A binder for this site on a 2'-5' RNA ligase family protein from the Patescibacteria group has to deal with mixed chemistry. Hydrophobic side chains lie among lysines, arginines, acidic residues and exposed loop backbone, so the problem is to cover the greasy patches without leaving their polar neighbours short of partners.

The target sequence: MNSTVQTTKEDTMRYFIAHLLNDSVAKYHHSLVYELSDRFDINISKGLFPTHFTIKAPFDTDDTTAIKNELEKFASVHYAPSFTIQNFGHFNKRVIFLDVSLNEILSTVVWDIQNTIKKIPGLSWGEHEPLKNLHITVTKNFDVTKFDAVWRYLTQKTAPLFELSFDNIALLRLENNVWTVDSIYYLNH

The starting design, a helical minibinder of 67 residues: QTFEFEDPEAQRLFNRLMRDVRAGASVPLPEMDVLLDRLDQRPGAAERFFAWLDENPELKERFSEGY

This is the structural model for those sequences.
Amino acid sequence: MNSTVQTTKEDTMRYFIAHLLNDSVAKYHHSLVYELSDRFDINISKGLFPTHFTIKAPFDTDDTTAIKNELEKFASVHYAPSFTIQNFGHFNKRVIFLDVSLNEILSTVVWDIQNTIKKIPGLSWGEHEPLKNLHITVTKNFDVTKFDAVWRYLTQKTAPLFELSFDNIALLRLENNVWTVDSIYYLNH
Amino acid sequence: QTFEFEDPEAQRLFNRLMRDVRAGASVPLPEMDVLLDRLDQRPGAAERFFAWLDENPELKERFSEGY
């Protein structure tokens, strides 16, 4: 009786895998999220997420050992490619993001990470994963009638431009509706 | 529980996304965007879908997890 209540369900946690952006990008991103929310009455997700782009969408597991071993191995043998965040982007009229400029070297590295993770048994994958479009979400799923005003406002602002290094892969964990960094693995310079 | 769409293509996409969600996967933003774009071709359809999600909070979380 006692052994069946505690072990599997209470140890299962929800995770995702992402690249974490540096403090400069994070400050810009968070300031922008709040600015749009205030100006256009757009709801913000509970708590601030670490500023990121997603490599593997959320999944449930009760054991991260294989994930951590593979991420550590990958990071230890790869050099961090450079990349650029430039301009705002959108998916139709309900998602606005900071755009990651087209970069074949970064795309190859991210694709290789995704394929490495895909070999780990027991993880849930959406049918359209892995995704090819790298982006840093600013706002999403907002009222479609607000899009024209929001986009007009953004096109009047200075476009973002950041020169960056893809120097890390992070495992994030969901606890009490807040995403926190569980572990972070640094690529080589 | 499920949701019925007037658009057959939206229904097929939603049904597939629901299978992924029930298996523990999430709905990435590009796929959510395709679904909502199809709903936005008809007045009020996306709002009815969001209202249905509000009544189903566990599904709402999965459908809104993308970044």
């Amino acid at each position: 009786m006692n052994s069946t209540v505690q072990t599997t369900k209470e140890d299962t946690m929800r995770y995702f895998i992402a690249h974490l952006l540096n403090d400069s990008v994070a400050k810009y991103h968070h300031s922008l999220v709040y600015e749009l929310s205030d100006r256009f009455d757009i709801n913000i997700s509970k708590g601030l997420f670490p500023t990121h782009f997603t490599i593997k969408a959320p999944f449930d597991t009760d054991d991260t050992t294989a994930i951590k071993n593979e991420l550590e191995k990958f990071a230890s043998v790869h050099y961090a490619p450079s990349f650029t965040i430039q301009n705002f982007g959108h998916f139709n009229k309900r998602v606005i993001f900071l755009d990651v400029s087209l970069n074949e070297i970064l795309s190859t590295v991210v694709w290789d990470i995704q394929n490495t993770i895909k070999k780990i048994p027991g993880l849930s994958w959406g049918e359209h994963e892995p995704l090819k479009n790298l982006h840093i979400t600013v706002t999403k799923n907002f009222d479609v009638t607000k899009f024209d005003a929001v986009w007009r406002y953004l096109t009047q602002k200075t476009a973002p431009l950041f020169e960056l290094s893809f120097d890390n892969i992070a495992l994030l964990r969901l606890e009490n509706n807040v995403w926190t960094v569980d572990s972070i693995y640094y690529l080589n310079h | 529980q499920t949701f019925e769409f007037e658009d057959p293509e939206a229904q097929r996409l939603f049904n597939r996304l629901m299978r992924d969600v029930r298996a523990g996967a999430s709905v990435p933003l590009p796929e959510m965007d395709v679904l909502l774009d199809r709903l936005d071709q008809r007045p009020g359809a996306a709002e009815r879908f969001f209202a249905w999600l509000d009544e189903n909070p566990e599904l709402k979380e999965r459908f809104s997890e993308g970044y």

Every structure and binding outcome here is computed, with no measured affinities behind them. Each mutant is built on, and compared with, the best design so far, which I call the reference. Substitutions are always in the binder.

## Mutant 1: positions 20 and 37

This mutant has tryptophan in place of Asp20 and threonine in place of Asp37. In helix 1, Asp20 rests against target Gly126 and hydrogen-bonds to the backbone of target Glu127. In helix 2, Asp37 touches target Asn92.

If I had to sum up the prediction in a word, it'd be worse. No reliable bound arrangement emerges. An indole may be too bulky so close to the target's loop, though either substitution could be responsible.

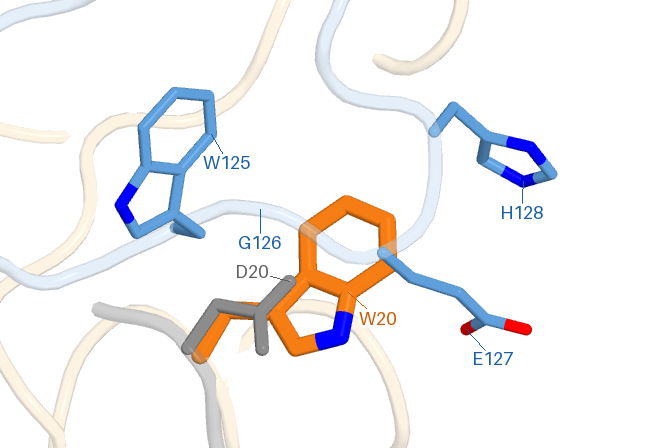
Tryptophan (orange) in place of Asp20 (gray), with target Trp125, Gly126, Glu127 and His128 in blue. Only one of the repeated predictions is pictured each time, with dashes for its possible hydrogen bonds; a bond that most other predictions lack is treated as absent in the text.

## Mutant 2: positions 20 and 32

Here tyrosine goes in place of Asp20, beside that same loop, and aspartate in place of Met32, a helix 2 residue that only grazes target Asn141.

Carrying both, the binder is predicted to be severely impaired relative to the reference, and it cannot be placed with confidence. Bulk at position 20 is again a suspect, but a new charge at 32 could also unsettle helix 2.

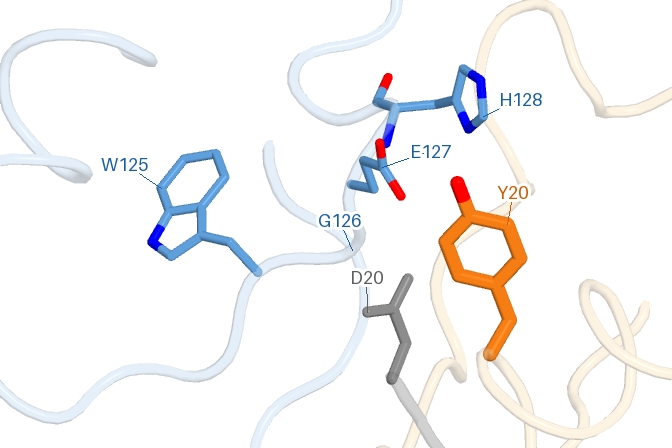
Tyrosine in place of Asp20, overlaid on the earlier design's pose, near target Trp125 through His128.

## Mutant 3: positions 20 and 29

Serine goes in place of Asp20, the neighbour of target Gly126 and Glu127, and isoleucine in place of Leu29. That helix 2 leucine sits against target Phe91, Val95, Thr137 and Lys140.

Predicted binding under this pair is improved, and the mutant becomes the reference. Ser20 keeps the hydrogen bond to the Glu127 backbone but leaves Gly126, while Ile29 keeps all its partners except Lys140. Binder Arg62 gains a salt bridge to target Asp60, and binder Arg16 loses its bridge to Glu127. Removing a negative charge beside a target glutamate plausibly helps, but I can't divide the credit.

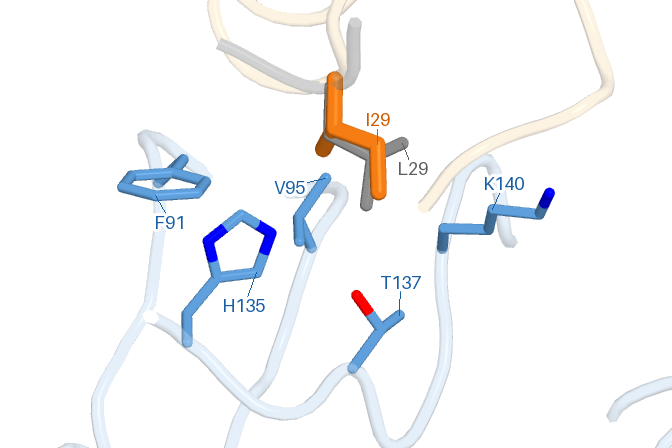
Isoleucine in place of Leu29, with target Phe91, Val95, His135, Thr137 and Lys140.

## Mutant 4: positions 33 and 62

The substitutions are glutamine in place of Asp33 and tyrosine in place of Arg62. Asp33, in helix 2, nestles against target Phe91, Asn92 and Val95 and hydrogen-bonds to Asn92. Arg62, in helix 4, pairs with target Asp60 while lying against the like-charged target Arg14.

Going by the prediction, this mutant may well bind far less tightly than the reference. Gln33 hydrogen-bonds to target Asn92 and Asn141 but leaves Phe91, and Tyr62 trades the salt bridge for a hydrogen bond. Binder Gly24 also loses its backbone bonds to the target. The new hydrogen bonds apparently don't repay the disturbed fit.

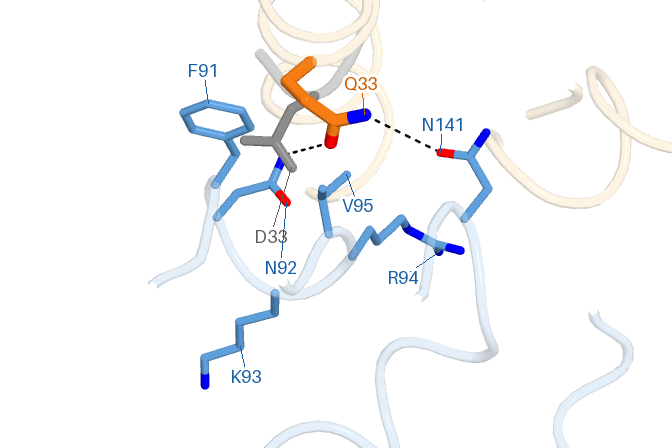
Glutamine in place of Asp33, with target Phe91, Asn92, Val95 and Asn141.

## Mutant 5: positions 29 and 30

Now leucine goes in place of Ile29, which touches target Phe91, Val95 and Thr137, and methionine in place of Pro30, which touches target Phe91 and Leu131.

The pair makes computed binding about the same, so the reference stays. Leu29 reaches target Lys140 again, while Met30 keeps only Phe91. Binder Glu61 gains a salt bridge to target Lys46, and binder Glu47 loses one to target Arg94. Gains and losses may simply cancel.

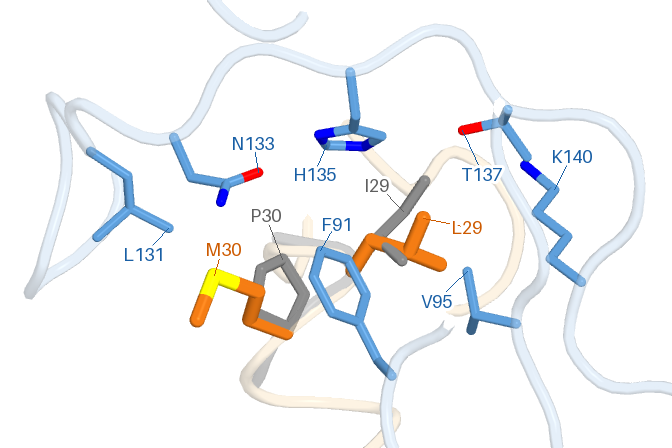
Leucine in place of Ile29 and methionine in place of Pro30, with target Phe91, Val95, Leu131, Thr137 and Lys140.

## Mutant 6: positions 29 and 67

Leucine in place of Ile29, on that same patch, now comes with asparagine in place of Tyr67. This C-terminal tyrosine lies against target Thr54, Ala57 and Pro58.

In a word, the prediction is better, and this becomes the reference. Asn67 sits by target Phe49, His52 and Thr137, with a backbone hydrogen bond to target Thr54 and a side-chain one to target Lys140. Leu29 trades Phe91 for Lys140, and the backbone of binder Gly66 bonds to that lysine too. A small amide may let the tail settle around Lys140, although the asparagine is never tested alone.

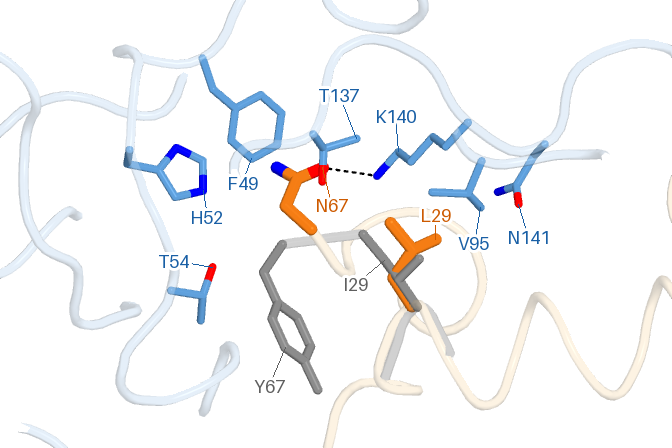
Asparagine in place of Tyr67 and leucine in place of Ile29, with target Phe49, His52, Thr54, Val95, Thr137 and Lys140.

## Mutant 7: positions 33 and 37

This one has glutamate in place of Asp33 and asparagine in place of Asp37. Both aspartates touch target Asn92, and Asp33 hydrogen-bonds to it.

Carrying these, the binder is heavily impaired in predicted binding, with no dependable pose. Both look conservative, but an extra methylene at 33 could push the carboxylate past its partner.

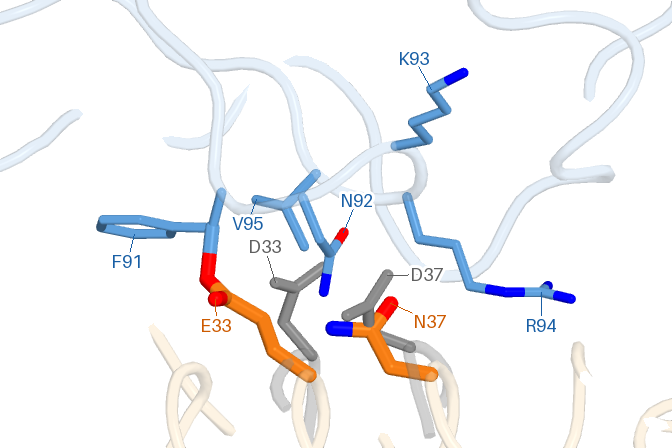
Glutamate in place of Asp33 and asparagine in place of Asp37, with target Phe91 through Val95.

## Mutant 8: positions 26 and 33

Glutamate in place of Asp33, by target Asn92, is now paired with histidine in place of Ser26. This loop serine hydrogen-bonds to target Arg14 and touches target Pro58.

Modelled binding under this pair is greatly impaired, and the complex is too uncertain to read. The glutamate shared with mutant 7 is the natural suspect, though histidine might also crowd the loop.

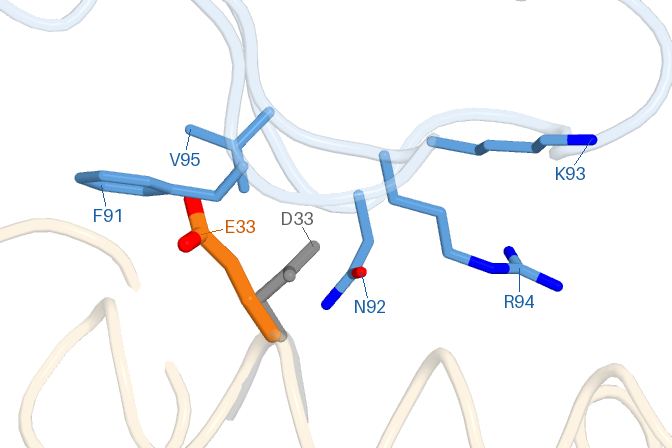
Glutamate in place of Asp33, overlaid on the earlier design's pose, with target Phe91 through Val95.

## Mutant 9: position 31

Histidine goes in place of Glu31, a helix 2 residue that leans on target His128 and hydrogen-bonds to it.

Taken alone, this substitution may well give tighter binding, the prediction says, and the mutant becomes the reference. His31 still contacts His128 but hydrogen-bonds to the backbone of target Glu127, and binder Arg16 regains its salt bridge to that glutamate. My reading is that a mostly neutral hydrogen-bond donor suits this loop better than another carboxylate.

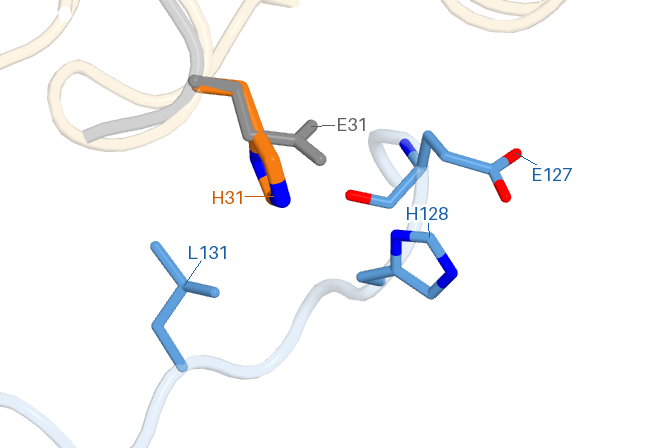
Histidine in place of Glu31, with target Glu127, His128 and Leu131.

## Mutant 10: positions 20 and 66

Here we have tyrosine in place of Ser20 and leucine in place of Gly66. Ser20 now only brushes target Trp125, Gly126 and Glu127, while the Gly66 backbone bonds to target Lys140.

The pair makes predicted binding much weaker, leaving no trustworthy pose. An aromatic at 20 again accompanies a loss, but the tail may equally need glycine's flexibility.

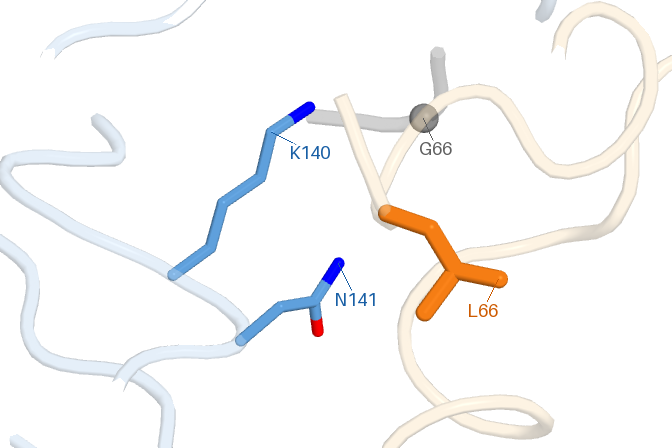
Leucine in place of Gly66, overlaid on the earlier design's pose, with target Lys140 and Asn141.

## Mutant 11: positions 31 and 40

Glutamate returns in place of His31, the partner of target Glu127 and His128, alongside serine in place of Asp40. In helix 2, Asp40 forms a salt bridge with target Arg94 and touches target Val144.

Summed up briefly, the prediction is far worse, and the binder's placement is uncertain. This is effectively mutant 6 plus Ser40. Since mutant 6 has a defined pose, I infer that the Asp40 contacts matter.

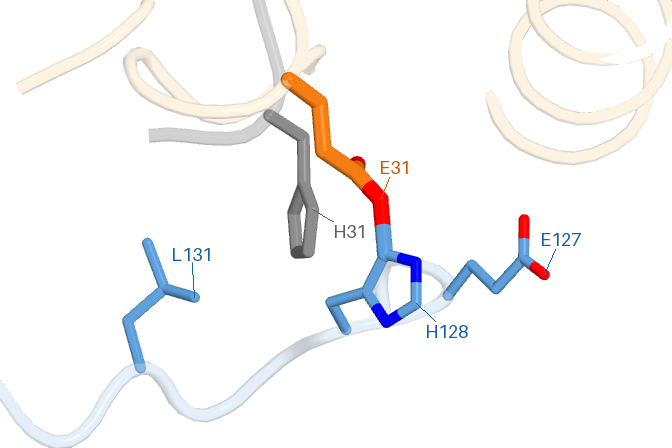
Glutamate in place of His31, with target Glu127, His128 and Leu131.

## Mutant 12: position 32

Phenylalanine goes in place of Met32, which makes only glancing contact with target Asn141.

Carrying it, the binder is expected to bind far more weakly than the reference. Phe32 does settle against Asn141, but binder Pro30 leaves target Leu131, and binder Asp33 loses its bond to the backbone of target Asn92. The rigid ring may shift helix 2, gaining a contact at its neighbours' expense.

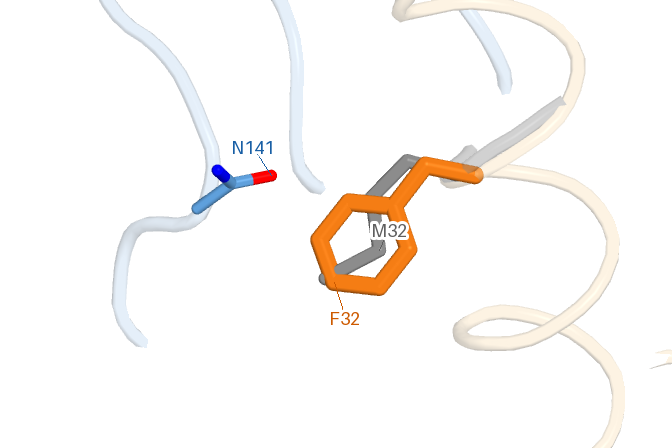
Phenylalanine in place of Met32, with target Asn141.

## Mutant 13: positions 61 and 67

This mutant has phenylalanine in place of Glu61 and glutamine in place of Asn67. Glu61, in helix 4, pairs with target Lys46, and Asn67 engages target His52, Thr54 and Lys140.

Computed binding under these substitutions is sharply impaired. Phe61 touches target Leu174, and Gln67 makes hydrogen bonds to target His52, His135 and Thr137. Neither keeps its lysine partner, which may explain the loss despite the new contacts.

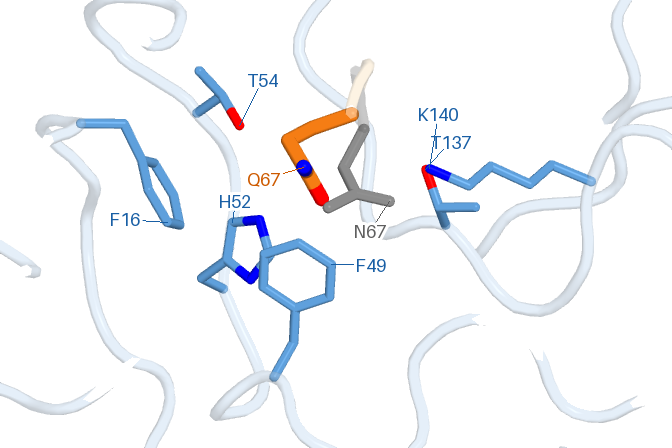
Glutamine in place of Asn67, with target Phe49, His52, Thr54, Thr137 and Lys140.

## Mutant 14: position 33

Tyrosine goes in place of Asp33, which fits against target Phe91 and Val95 and hydrogen-bonds to both the side chain and backbone of target Asn92.

Taken alone, this substitution may well loosen binding greatly, according to the prediction, and no convincing pose appears. Position 33 is isolated here, and together with the glutamine and glutamate mutants it suggests a spot sized for a short hydrogen-bond acceptor.

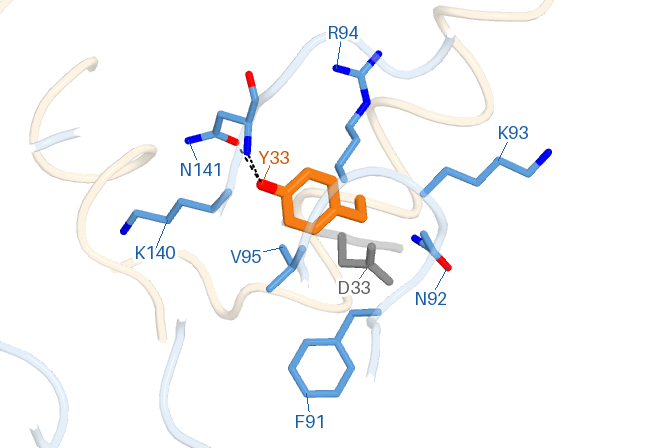
Tyrosine in place of Asp33, with target Phe91 through Val95, Lys140 and Asn141.

## Mutant 15: position 65

Lysine goes in place of Glu65, a helix 4 residue that forms a salt bridge with target Arg14 and touches target Pro58.

The substitution makes modelled binding much weaker. There is no reliable complex to inspect, but reversing the charge probably turns attraction to Arg14 into repulsion.

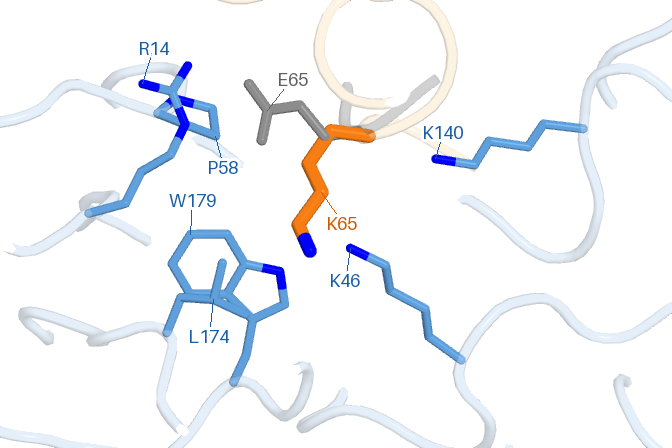
Lysine in place of Glu65, overlaid on the earlier design's pose, with target Arg14, Lys46, Pro58 and Lys140.

## Mutant 16: position 24

Arginine goes in place of Gly24, a loop residue whose backbone hydrogen-bonds to target Arg14 and Ser124.

If I had to sum up this prediction, it'd be far worse, with the binding mode unresolved. The turn may need backbone angles that favor glycine, and a positive charge near Arg14 is unlikely to help.

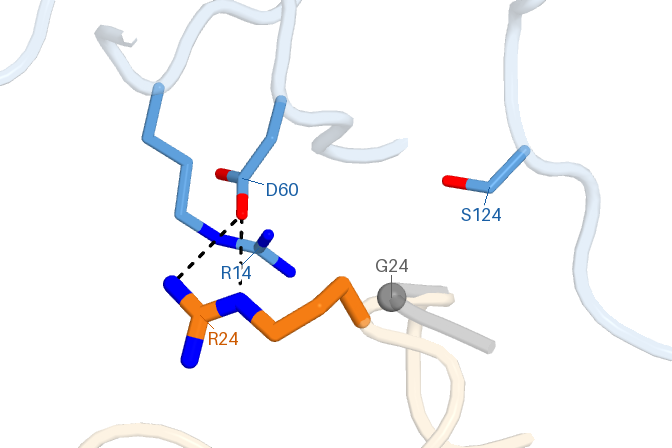
Arginine in place of Gly24, with target Arg14, Asp60 and Ser124.

## Mutant 17: positions 61 and 62

Methionine goes in place of Glu61, the partner of target Lys46, and histidine in place of Arg62, which lies against target Arg14.

Carrying both, the binder is strongly impaired in computed binding. Met61 touches Arg14 and His62 hydrogen-bonds to it, but the Lys46 salt bridge is gone. Arg14 also loses its bonds to binder Glu65 and Gly24. Relieving the like-charge contact seems not to cover the cost of breaking this network.

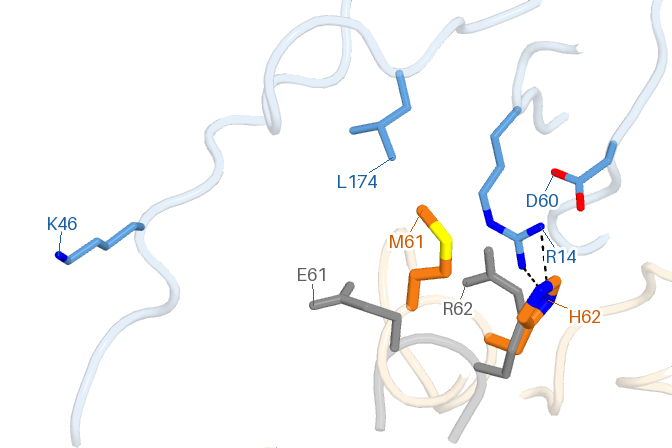
Histidine in place of Arg62 and methionine in place of Glu61, with target Arg14, Lys46, Asp60 and Leu174.

## Mutant 18: positions 24 and 29

Here glutamate goes in place of Gly24, which bonds to target Arg14 and Ser124, and asparagine in place of Leu29, which contacts target Val95, Thr137 and Lys140.

Predicted binding under this pair is severely impaired, with no credible pose. Mutants with either charge at 24 fare poorly, hinting that the side chain itself is the problem. However, a polar amide on the hydrophobic patch at 29 could also account for this result.

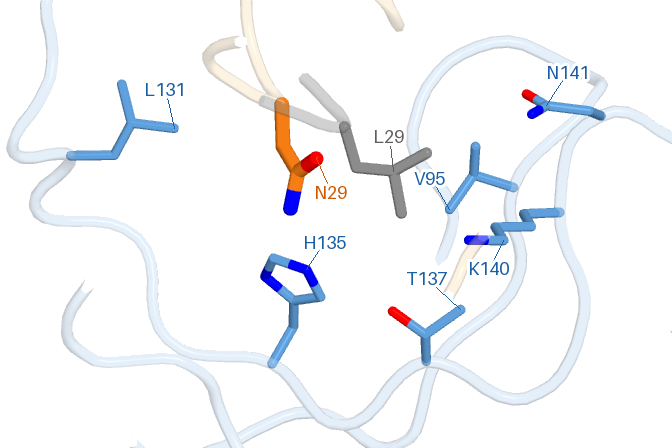
Asparagine in place of Leu29, overlaid on the earlier design's pose, with target Val95, Leu131, Thr137 and Lys140.

## What the target wants

The best design is mutant 9, which is predicted to bind far better than the start. It carries serine in place of Asp20, histidine in place of Glu31 and asparagine in place of Tyr67, with position 29 back at leucine.

Its sequence: QTFEFEDPEAQRLFNRLMRSVRAGASVPLPHMDVLLDRLDQRPGAAERFFAWLDENPELKERFSEGN

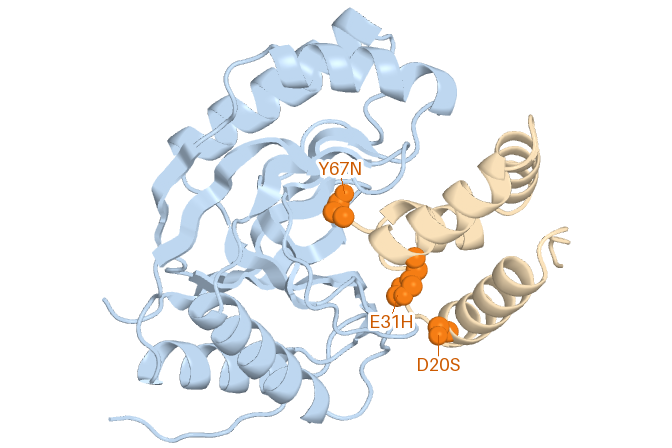
The whole final complex, with the target pale blue, the binder pale orange and side chains that differ from the start as orange spheres.

On helix 2, the predictions favor a branched hydrophobic residue at 29, either leucine or isoleucine, against target Val95 and Thr137. They also favor aspartate at 33 for target Asn92 and an acid at 40 for target Arg94. Facing the loop around target Glu127, they prefer less negative charge, with histidine at 31 and probably a small polar residue at 20.

On helix 4, they favor glutamates at 65 and probably 61, pairing with target Arg14 and Lys46 respectively. Glycine suits the turn at 24, and a glycine-asparagine tail at 66 and 67 appears to suit target Lys140.

The predictions argue against longer side chains at 33, phenylalanine at 32, a positive charge at 65 and replacing Gly24. Aromatics at 20 look risky too, though they appear only alongside other substitutions. Above all, they discourage trading an established salt bridge or backbone hydrogen bond for extra bulk, since several mutants gain contacts and still lose predicted binding.